Residue replacements in an antibody Fv against an Acidobacteriota DNA-binding protein

The target is a DNA-binding protein from Acidobacteriota, possibly a single domain of it: MLVENLTFERHYRIGELAKMWGLGRETLRKLVKDDPGVIKIRLGKKKAHTIYSVPESAAHRIHTRLLNAA

The starting Fv, with heavy and light chains each numbered sequentially, is: VH: EVQLVESGGGLVQPGGSLRLSCAASGFTFKLDYVHWVRQAPGKGLEWVASIFLKDGTTSYADSVKGRFTISADTSKNTAYLQMNSLRAEDTAVYYCARASFDDPNSYDFSSLTFYWGQGTLVTVSS VL: DIQMTQSPSSLSASVGDRVTITCRASQSIVLYLAWYQQKPGKAPKLLIYSADKLQSGVPSRFSGSRSGTDFTLTISSLQPEDFATYYCQQKYSFPHTFGQGTKVEIK

Predicted structure:
């Protein structure tokens, strides 16, 4: 039997990151919505009810992309 | 050449107001912040406020929240710090700081450099 | 808010000495730490960014390192022009807090 190792990352919400990075929630939503590491939880029938859970590894990648925006 | 120049400091009575300016030149306008950092005489550095230029989002230290307002006019490449209800503990040299890349074609986070102005003195005293 | 505990508050050293200054973050800031040098009457000058990256034009005797939430600035051979106050700053999240500073005096 393989020994299973569980690795946990801290996860962030859009509002938390927006406050941390001092930028607008809509700006941040645009940065996270298509990131493959970001977990999306739809709470209703419309996309406006989507919660994003952003693991620290994705947050770092997105933060770097924010500084490199083209 | 990258340059930041602060202005608008001076002597003001407690409860008074001042508006500081930070004029920037030589910057490529990108996704970046403007920061205000202050230093009371003989003391350390304290971050005061920041604005994210692309969307106008502002952030403030608790010590100034509700009294100070940071803003920017990107057409003039200038940021402002409106300081109201000034107190003796606001006496400091106020620096503006702004990030820029060393290479305008390099958006690598590790090449991001903070540039500082020379500061403007605000004295709040009777 | 993330507190940056900087030590020592001051030190005296001779030209040629190896000098070490530390900052400890109250929580993870990954690598988002900068070191500044400030001489009397002058604006701060960036020395190190991203914990261990040397800013252009800074002498190679300056270096930065990280171990978890502990960050170190090292001057391998202190020079007379290194008399200054040094600050760390975390840039991980607002507010971008500074350490209290370390005054380096040349004997």
């Amino acid at each position: 039997m393989l020994v299973e190792n569980l690795t946990f990352e801290r996860h962030y919400r859009i509002g938390e990151l927006a406050k941390m990075w001092g930028l607008g929630r809509e700006t941040l939503r645009k940065l996270v919505k298509d990131d493959p590491g970001v977990i999306k939880i739809r709470l209703g029938k419309k996309k406006a009810h989507t919660i994003y859970s952003v693991p620290e590894s994705a947050a770092h990648r997105i933060h770097t992309r924010l500084l490199n925006a083209a | 050449e990258v340059q930041l120049v602060e202005s608008g400091g001076g002597l003001v009575q407690p409860g008074g107001s001042l508006r500081l300016s930070c004029a920037a030149s030589g910057f490529t306008f990108k996704l970046d912040y403007v920061h205000w950092v202050r230093q009371a005489p003989g003391k350390g550095l304290e971050w005061v406020a920041s604005i994210f230029l692309k969307d106008g989002t502002t952030s403030y230290a608790d010590s100034v929240k509700g009294r100070f307002t940071i803003s920017a006019d990107t057409s003039k490449n200038t940021a402002y710090l409106q300081m109201n209800s000034l107190r003796a503990e606001d006496t400091a040299v106020y620096y503006c700081a702004r990030a820029s890349f060393d290479d305008p074609n390099s958006y690598d986070f590790s090449s991001l450099t903070f540039y500082w102005g020379q500061g403007t003195l605000v004295t709040v005293s009777s | 808010d993330i507190q940056m505990t900087q030590s020592p508050s001051s030190l005296s050293a001779s030209v040629g000495d190896r000098v070490t200054i530390t900052c400890r973050a109250s929580q993870s800031i990954v690598l988002y730490l900068a070191w500044y040098q400030q001489k009397p009457g002058k604006a701060p000058k960036l020395l190190i960014y991203s914990a261990d990256k040397l800013q252009s034009g800074v002498p190679s005797r300056f270096s930065g390192s990280r171990s978890g939430t502990d960050f170190t600035l090292t001057i391998s051979s202190l020079q007379p022009e290194d008399f200054a106050t040094y600050y760390c700053q975390q840039k991980y999240s607002f507010p971008h807090t500074f350490g209290q500073g370390t005054k380096v005096e040349i004997k």

All structures and binding effects described here are computed predictions, not measurements.

The first trial applies heavy Asp108Glu and light Phe94Leu to the starting design, the initial template. Asp108 has no stable target contact, while Phe94 lies against target Trp21 and Gly22 and forms a backbone hydrogen bond with Met20. The resulting complex is predicted to be looser than the template's. It cannot be modelled reliably, but leucine may cover this patch less well than a flat ring.

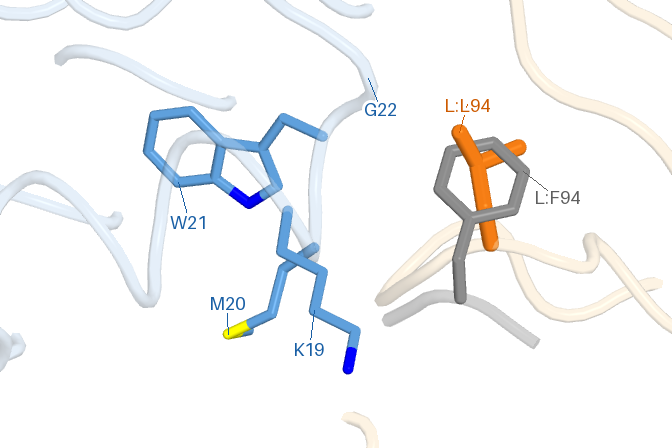
Light Phe94Leu beside target Lys19, Met20, Trp21 and Gly22, with the old side chain gray, the new one orange and the target blue. Dashes in these pictures mark polar contacts in a single prediction; the text goes by what most predictions agree on, which may be fewer bonds.

Trial 2 pairs heavy Phe101Tyr with light Tyr32Phe. Phe101 rests on target Leu67, and Tyr32 hydrogen-bonds to target His60. The predicted call is weaker binding. One replacement adds a hydroxyl near a hydrophobic residue and the other removes a bonding hydroxyl, but without a dependable structure the cause stays open.

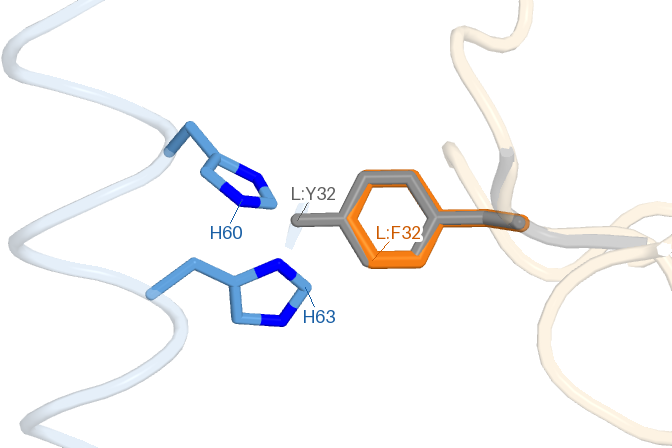
Light Tyr32Phe, overlaid on the template's pose, near target His60 and His63.

Trial 3 introduces heavy Ser59Glu and heavy Phe109Leu. Ser59 grazes target Gly22, and Phe109 contacts target Leu67. The prediction places the pair below the template. The new contacts are uncertain, though reduced cover for Leu67 or a crowded Gly22 could be responsible.

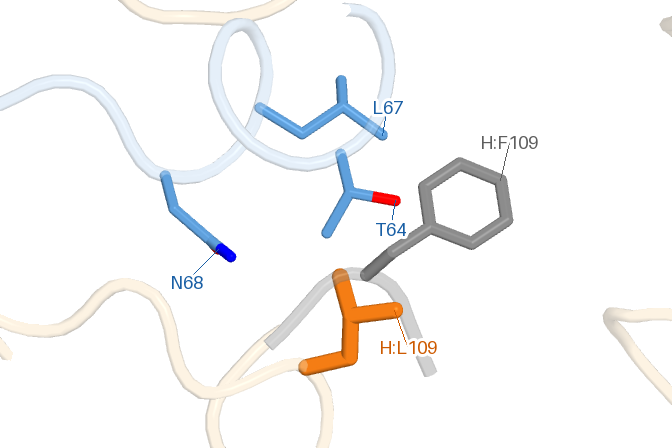
Heavy Phe109Leu, overlaid on the template's pose, near target Thr64, Leu67 and Asn68.

Trial 4 combines heavy Tyr33Leu and heavy Asp55Ala. Tyr33 hydrogen-bonds to the backbone of target Trp21, and Asp55 to target Thr27 and the Gly24 backbone. The variant is predicted to bind less strongly. Its placement is unresolved, but neither new side chain can form hydrogen bonds, a plausible reason for the decline.

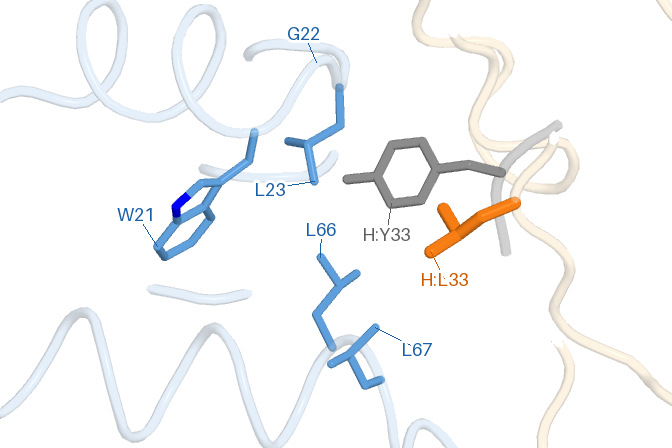
Heavy Tyr33Leu, overlaid on the template's pose, near target Trp21, Gly22, Leu23, Leu66 and Leu67.

Trial 5 tests light Val30Ile and light Phe94Tyr. Val30 only brushes target Glu56, and Phe94 sits at target Met20, Trp21 and Gly22. The predicted affinity roughly equals the template's, and neither replacement is kept. No trustworthy pose emerges, although both changes are conservative, preserving a branched chain and an aromatic ring.

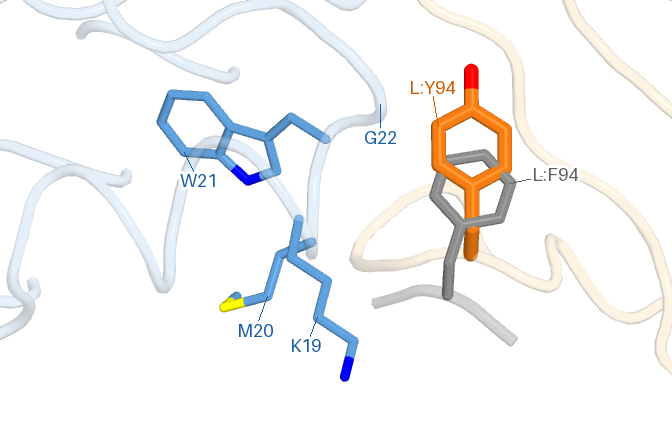
Light Phe94Tyr beside target Lys19, Met20, Trp21 and Gly22.

Trial 6 joins heavy Asp108Glu to light Tyr92Val. Asp108 makes no lasting contact, whereas Tyr92 hydrogen-bonds to target Tyr12 and leans on Met20. Carrying both, the binder is predicted to be impaired. The geometry is uncertain. Valine may be too short to span Tyr12 and Met20, but Asp108Glu is shared with the first trial and could also contribute.

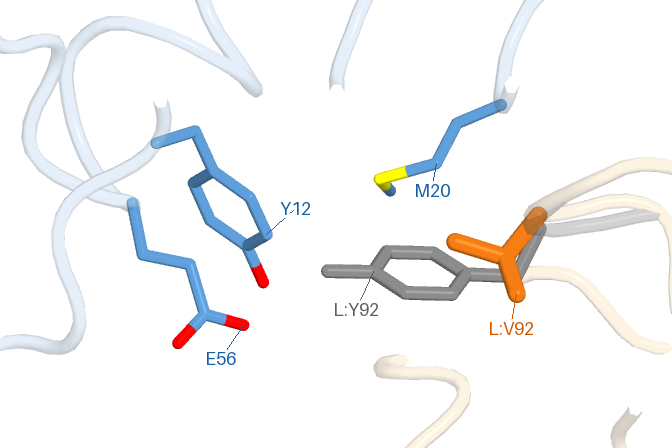
Light Tyr92Val, overlaid on the template's pose, near target Tyr12, Met20 and Glu56.

Trial 7 couples heavy Asp108Leu, at the same non-contacting position, with light Tyr32Phe, at the hydrogen bond to target His60. The complex is expected to be looser than with the template. No reliable structure is available to explain this, and the two effects cannot be separated.

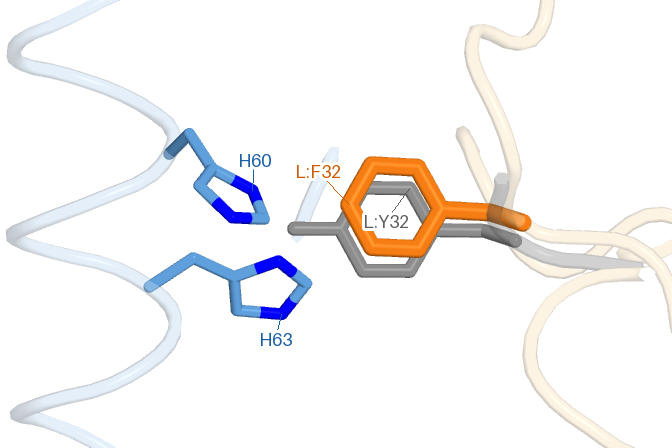
Light Tyr32Phe, overlaid on the template's pose, near target His60 and His63.

Trial 8 makes heavy Tyr107Leu and light Ser93Asn. Tyr107 skims target Ala69, and Ser93 lies against target Met20. The computed call is weaker binding. The contacts are unresolved, though a larger polar amide may sit poorly against methionine.

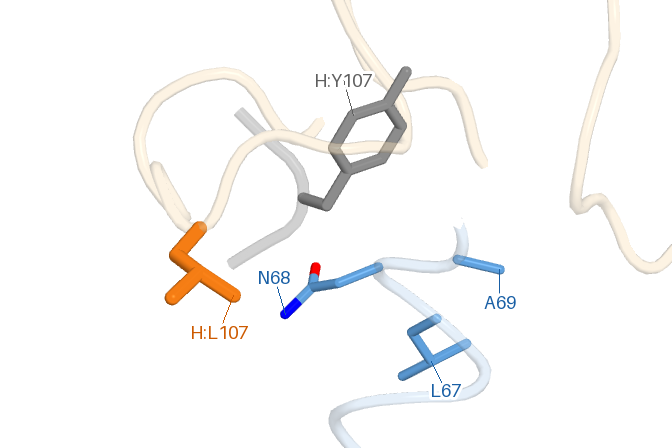
Heavy Tyr107Leu, overlaid on the template's pose, near target Leu67, Asn68 and Ala69.

Trial 9 brings together heavy Phe52Tyr and heavy Asp108Trp. Phe52 touches target Leu23 and Leu66, while Asp108 has no regular partner. The pair is predicted to fall below the template. The pose is again uncertain. A hydroxyl may be unwelcome among the leucines, or Asp108 may help shape its own loop, since every variant replacing it fares worse.

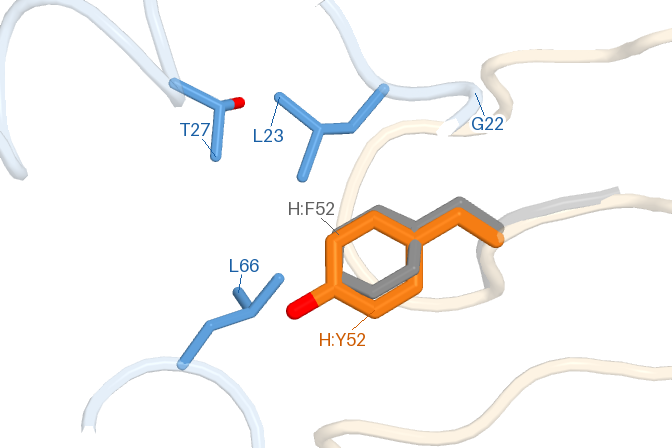
Heavy Phe52Tyr, overlaid on the template's pose, near target Gly22, Leu23, Thr27 and Leu66.

Trial 10 introduces heavy Ser59Asp and heavy Leu112Met. Ser59 is marginally in contact with target Gly22, and Leu112 meets target Leu67. The variant is expected to bind less strongly. It cannot be placed with confidence, but like trial 3 it puts a larger, acidic residue near Gly22.

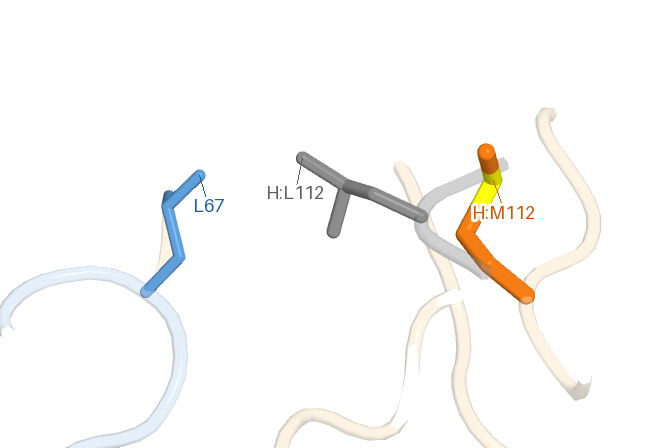
Heavy Leu112Met, overlaid on the template's pose, near target Leu67.

Trial 11 revisits these neighbours of target Gly22 and Leu67 with heavy Ser59Phe and heavy Leu112Phe. The expected affinity trails the template's, and no dependable pose results. Acidic and aromatic residues at heavy 59 both accompany declines, suggesting limited room, although each is paired with a change beside Leu67.

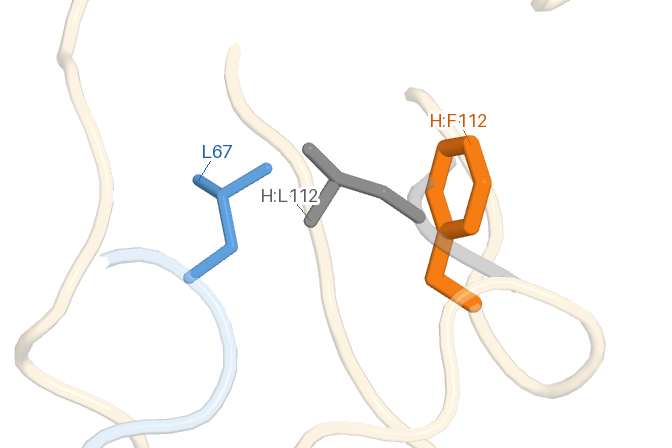
Heavy Leu112Phe, overlaid on the template's pose, near target Leu67.

Trial 12 pairs heavy Thr57Val with light Tyr92Trp. Thr57 lies on target Gly22 and Leu23 and hydrogen-bonds to the Gly24 backbone, while Tyr92 bonds to target Tyr12 and touches Met20. With these replacements, predicted binding is greatly improved, and the variant becomes the template. The pose shifts and both original hydrogen bonds disappear. Val57 stays on Gly22 and Leu23, while Trp92 spreads across target Tyr12, Met20, Trp21, Ala59 and His63 and bonds through its backbone to Trp21. Light Val30 also settles against target Glu56. The broad indole plausibly fills a partly aromatic surface better, though its share of the gain is not isolated.

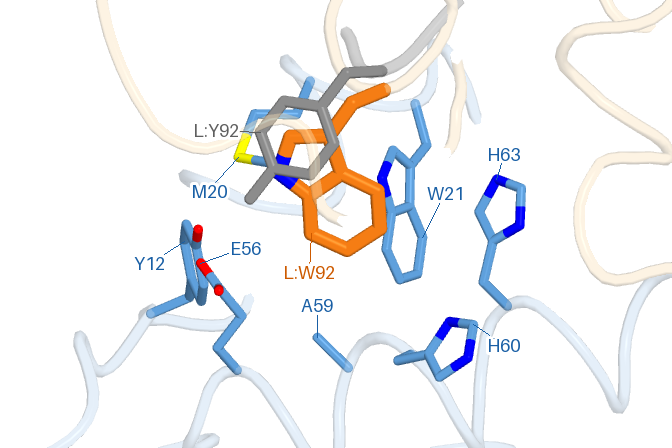
Light Tyr92Trp among target Tyr12, Met20, Trp21, Glu56, Ala59, His60 and His63.

Trial 13 adds heavy Phe101Trp and heavy Ser110Arg. Phe101 contacts target Leu67, and Ser110 has no stable partner. The complex is predicted to be about as tight as the template's, and the pair is dropped. Trp101 lies on target Asn68 instead, and Arg110 remains unengaged, so one contact seems simply to replace another.

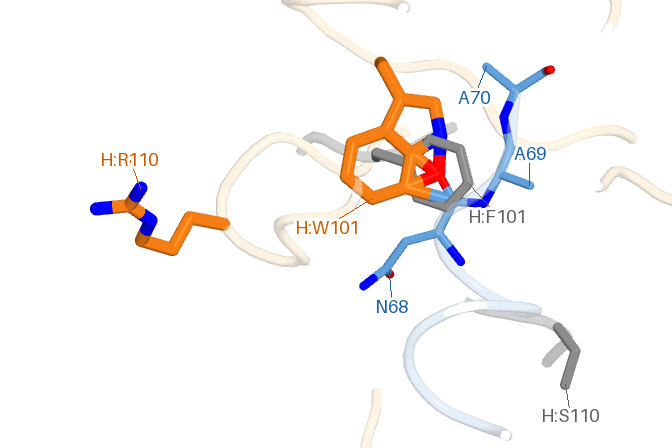
Heavy Phe101Trp and Ser110Arg near target Asn68, Ala69 and Ala70, with the template overlaid on the new pose.

Trial 14 tests heavy Leu31Asp and light Phe94Tyr. Leu31 covers target Ala69 and Ala70, and Phe94 engages target Met20, Trp21 and Gly22. The predicted call is no real difference, so the template stands. Asp31 only grazes target Leu66, while Tyr94 retains all the phenylalanine's contacts. The terminal alanines apparently contribute little, and either ring seems to suit light 94.

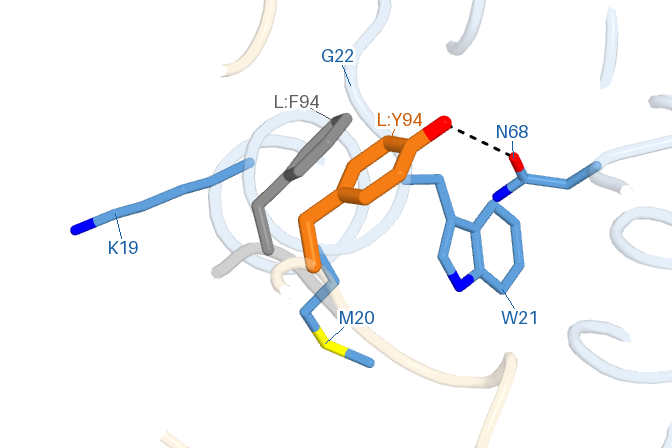
Light Phe94Tyr beside target Lys19, Met20, Trp21, Gly22 and Asn68.

Trial 15 combines heavy Tyr33Trp and light Tyr32Ile. Tyr33 bonds to the target Trp21 backbone, while Tyr32 bonds to target His60 and rests on both His60 and His63. The prediction ranks the pair below the template. Trp33 keeps its bond and adds target Leu23 and Leu67, heavy Tyr107 reaches Asn68, and light Trp92 reaches His60. Ile32, however, touches only His63. Losing a ring against the histidines may outweigh the additions, or Trp33 may crowd its site.

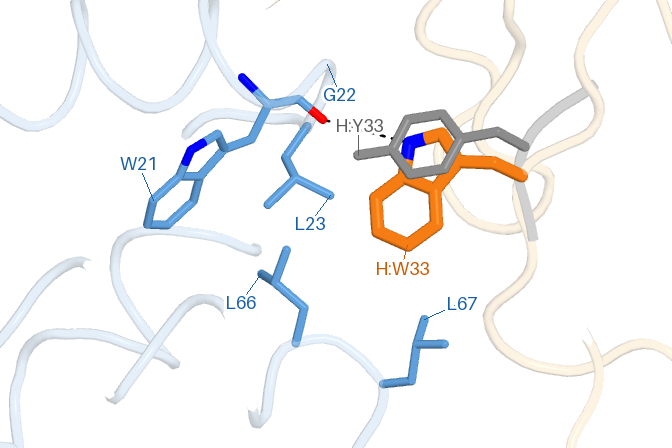
Heavy Tyr33Trp among target Trp21, Gly22, Leu23, Leu66 and Leu67.

Trial 16 makes light Val30Ile and light Tyr32Phe. Val30 contacts target Glu56 and His60, and Tyr32 lies on target His60 and His63, bonding to the former. The variant is predicted to bind more strongly and becomes the template. Both new residues keep the same packing partners, although the hydrogen bond is lost. Heavy His35 gains contact with target Asn68, and the light Lys91 backbone bonds to target His63. The ring thus appears to matter more than its hydroxyl here. Tyr32Phe accompanies declines in trials 2 and 7, so its value may depend on the partner replacement or the shifted pose.

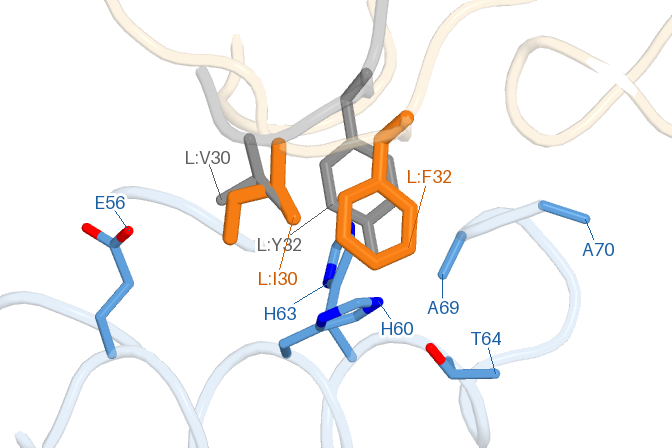
Light Tyr32Phe and Val30Ile near target Glu56, His60, His63, Thr64, Ala69 and Ala70.

Trial 17 introduces heavy Val57Ile and heavy Phe114Lys. Val57 sits on target Gly22 and Leu23, and Phe114 on target Asn68. The modelled affinity falls short of the template's. The pose shifts, with Ile57 extending to target Gly24, heavy Asp55 meeting Leu23, and Lys114 finding no stable partner. Heavy Leu31 loses its backbone bond to target Leu67, heavy Asp32 leaves Leu67, and heavy His35 leaves Asn68. A weakened hold on the target's tail is the likely reason, and either replacement could cause it.

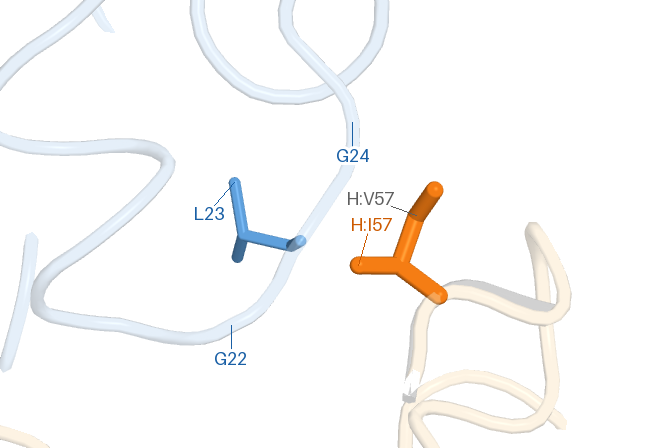
Heavy Val57Ile beside target Gly22, Leu23 and Gly24.

Trial 18 pairs heavy His35Arg with heavy Phe114Ser, both at residues that touch target Asn68. Carrying them, the binder is essentially unchanged in predicted binding, and the template stays. Arg35 hydrogen-bonds to Asn68 and the target Ala70 backbone, and Ser114 touches Ala70. These polar contacts may offset the loss of the ring.

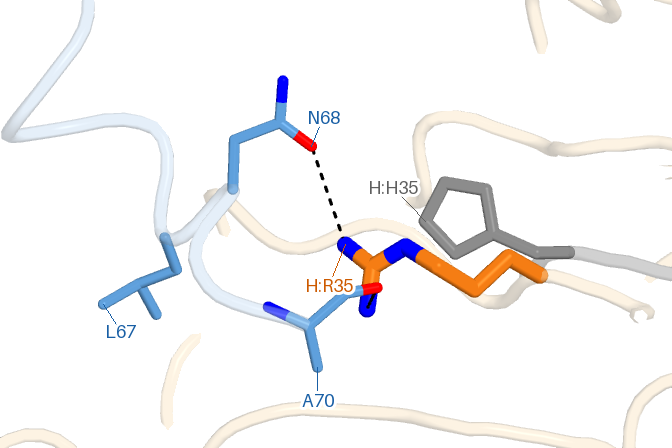
Heavy His35Arg near target Leu67, Asn68 and Ala70.

The best design overall comes from trial 16 and carries heavy Thr57Val with light Val30Ile, Tyr32Phe and Tyr92Trp. It is predicted to bind far better than the start, with moderate confidence in the modelled interface. Its sequence is: VH: EVQLVESGGGLVQPGGSLRLSCAASGFTFKLDYVHWVRQAPGKGLEWVASIFLKDGVTSYADSVKGRFTISADTSKNTAYLQMNSLRAEDTAVYYCARASFDDPNSYDFSSLTFYWGQGTLVTVSS VL: DIQMTQSPSSLSASVGDRVTITCRASQSIILFLAWYQQKPGKAPKLLIYSADKLQSGVPSRFSGSRSGTDFTLTISSLQPEDFATYYCQQKWSFPHTFGQGTKVEIK

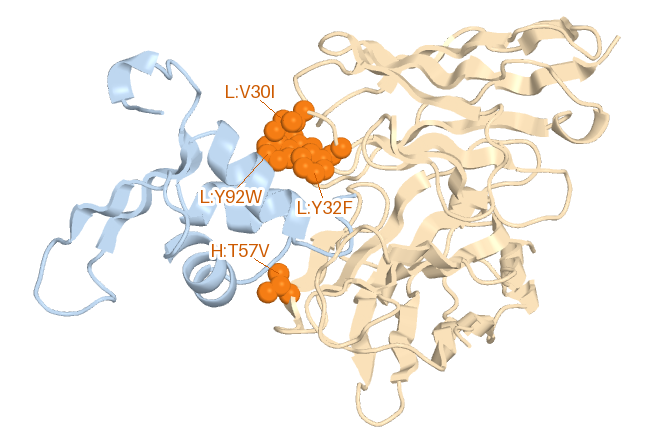
The final complex, with the target pale blue, the binder pale orange and side chains that differ from the start as orange spheres.

Against this target, the predictions favor broad aromatic packing on the helical surface. This means tryptophan at light 92 across target Tyr12, Met20, Trp21 and His63, phenylalanine or tyrosine at light 94 by Trp21 and Gly22, and phenylalanine at light 32 on His60 and His63, with isoleucine at light 30 alongside. At the target's Gly22 to Gly24 loop they favor a compact valine at heavy 57, flanked by hydrogen bonds from heavy Tyr33 to Trp21 and from heavy Asp55 to Gly24 and Thr27. The target's tail is held by hydrophobic rings, with heavy Phe52 on Leu66 and heavy Phe101 and Phe109 on Leu67, while Asn68 accepts either packing or polar partners.

The predictions disfavor variants that put aliphatic residues in place of the rings at light 32, 92 and 94 or heavy 109, remove the heavy 33 and 55 hydrogen bonds, enlarge heavy Ser59, replace heavy Asp108 or Leu112, or loosen the hold on target Leu67 and Asn68. Because every trial changes a pair of residues, these preferences are inferences from combinations.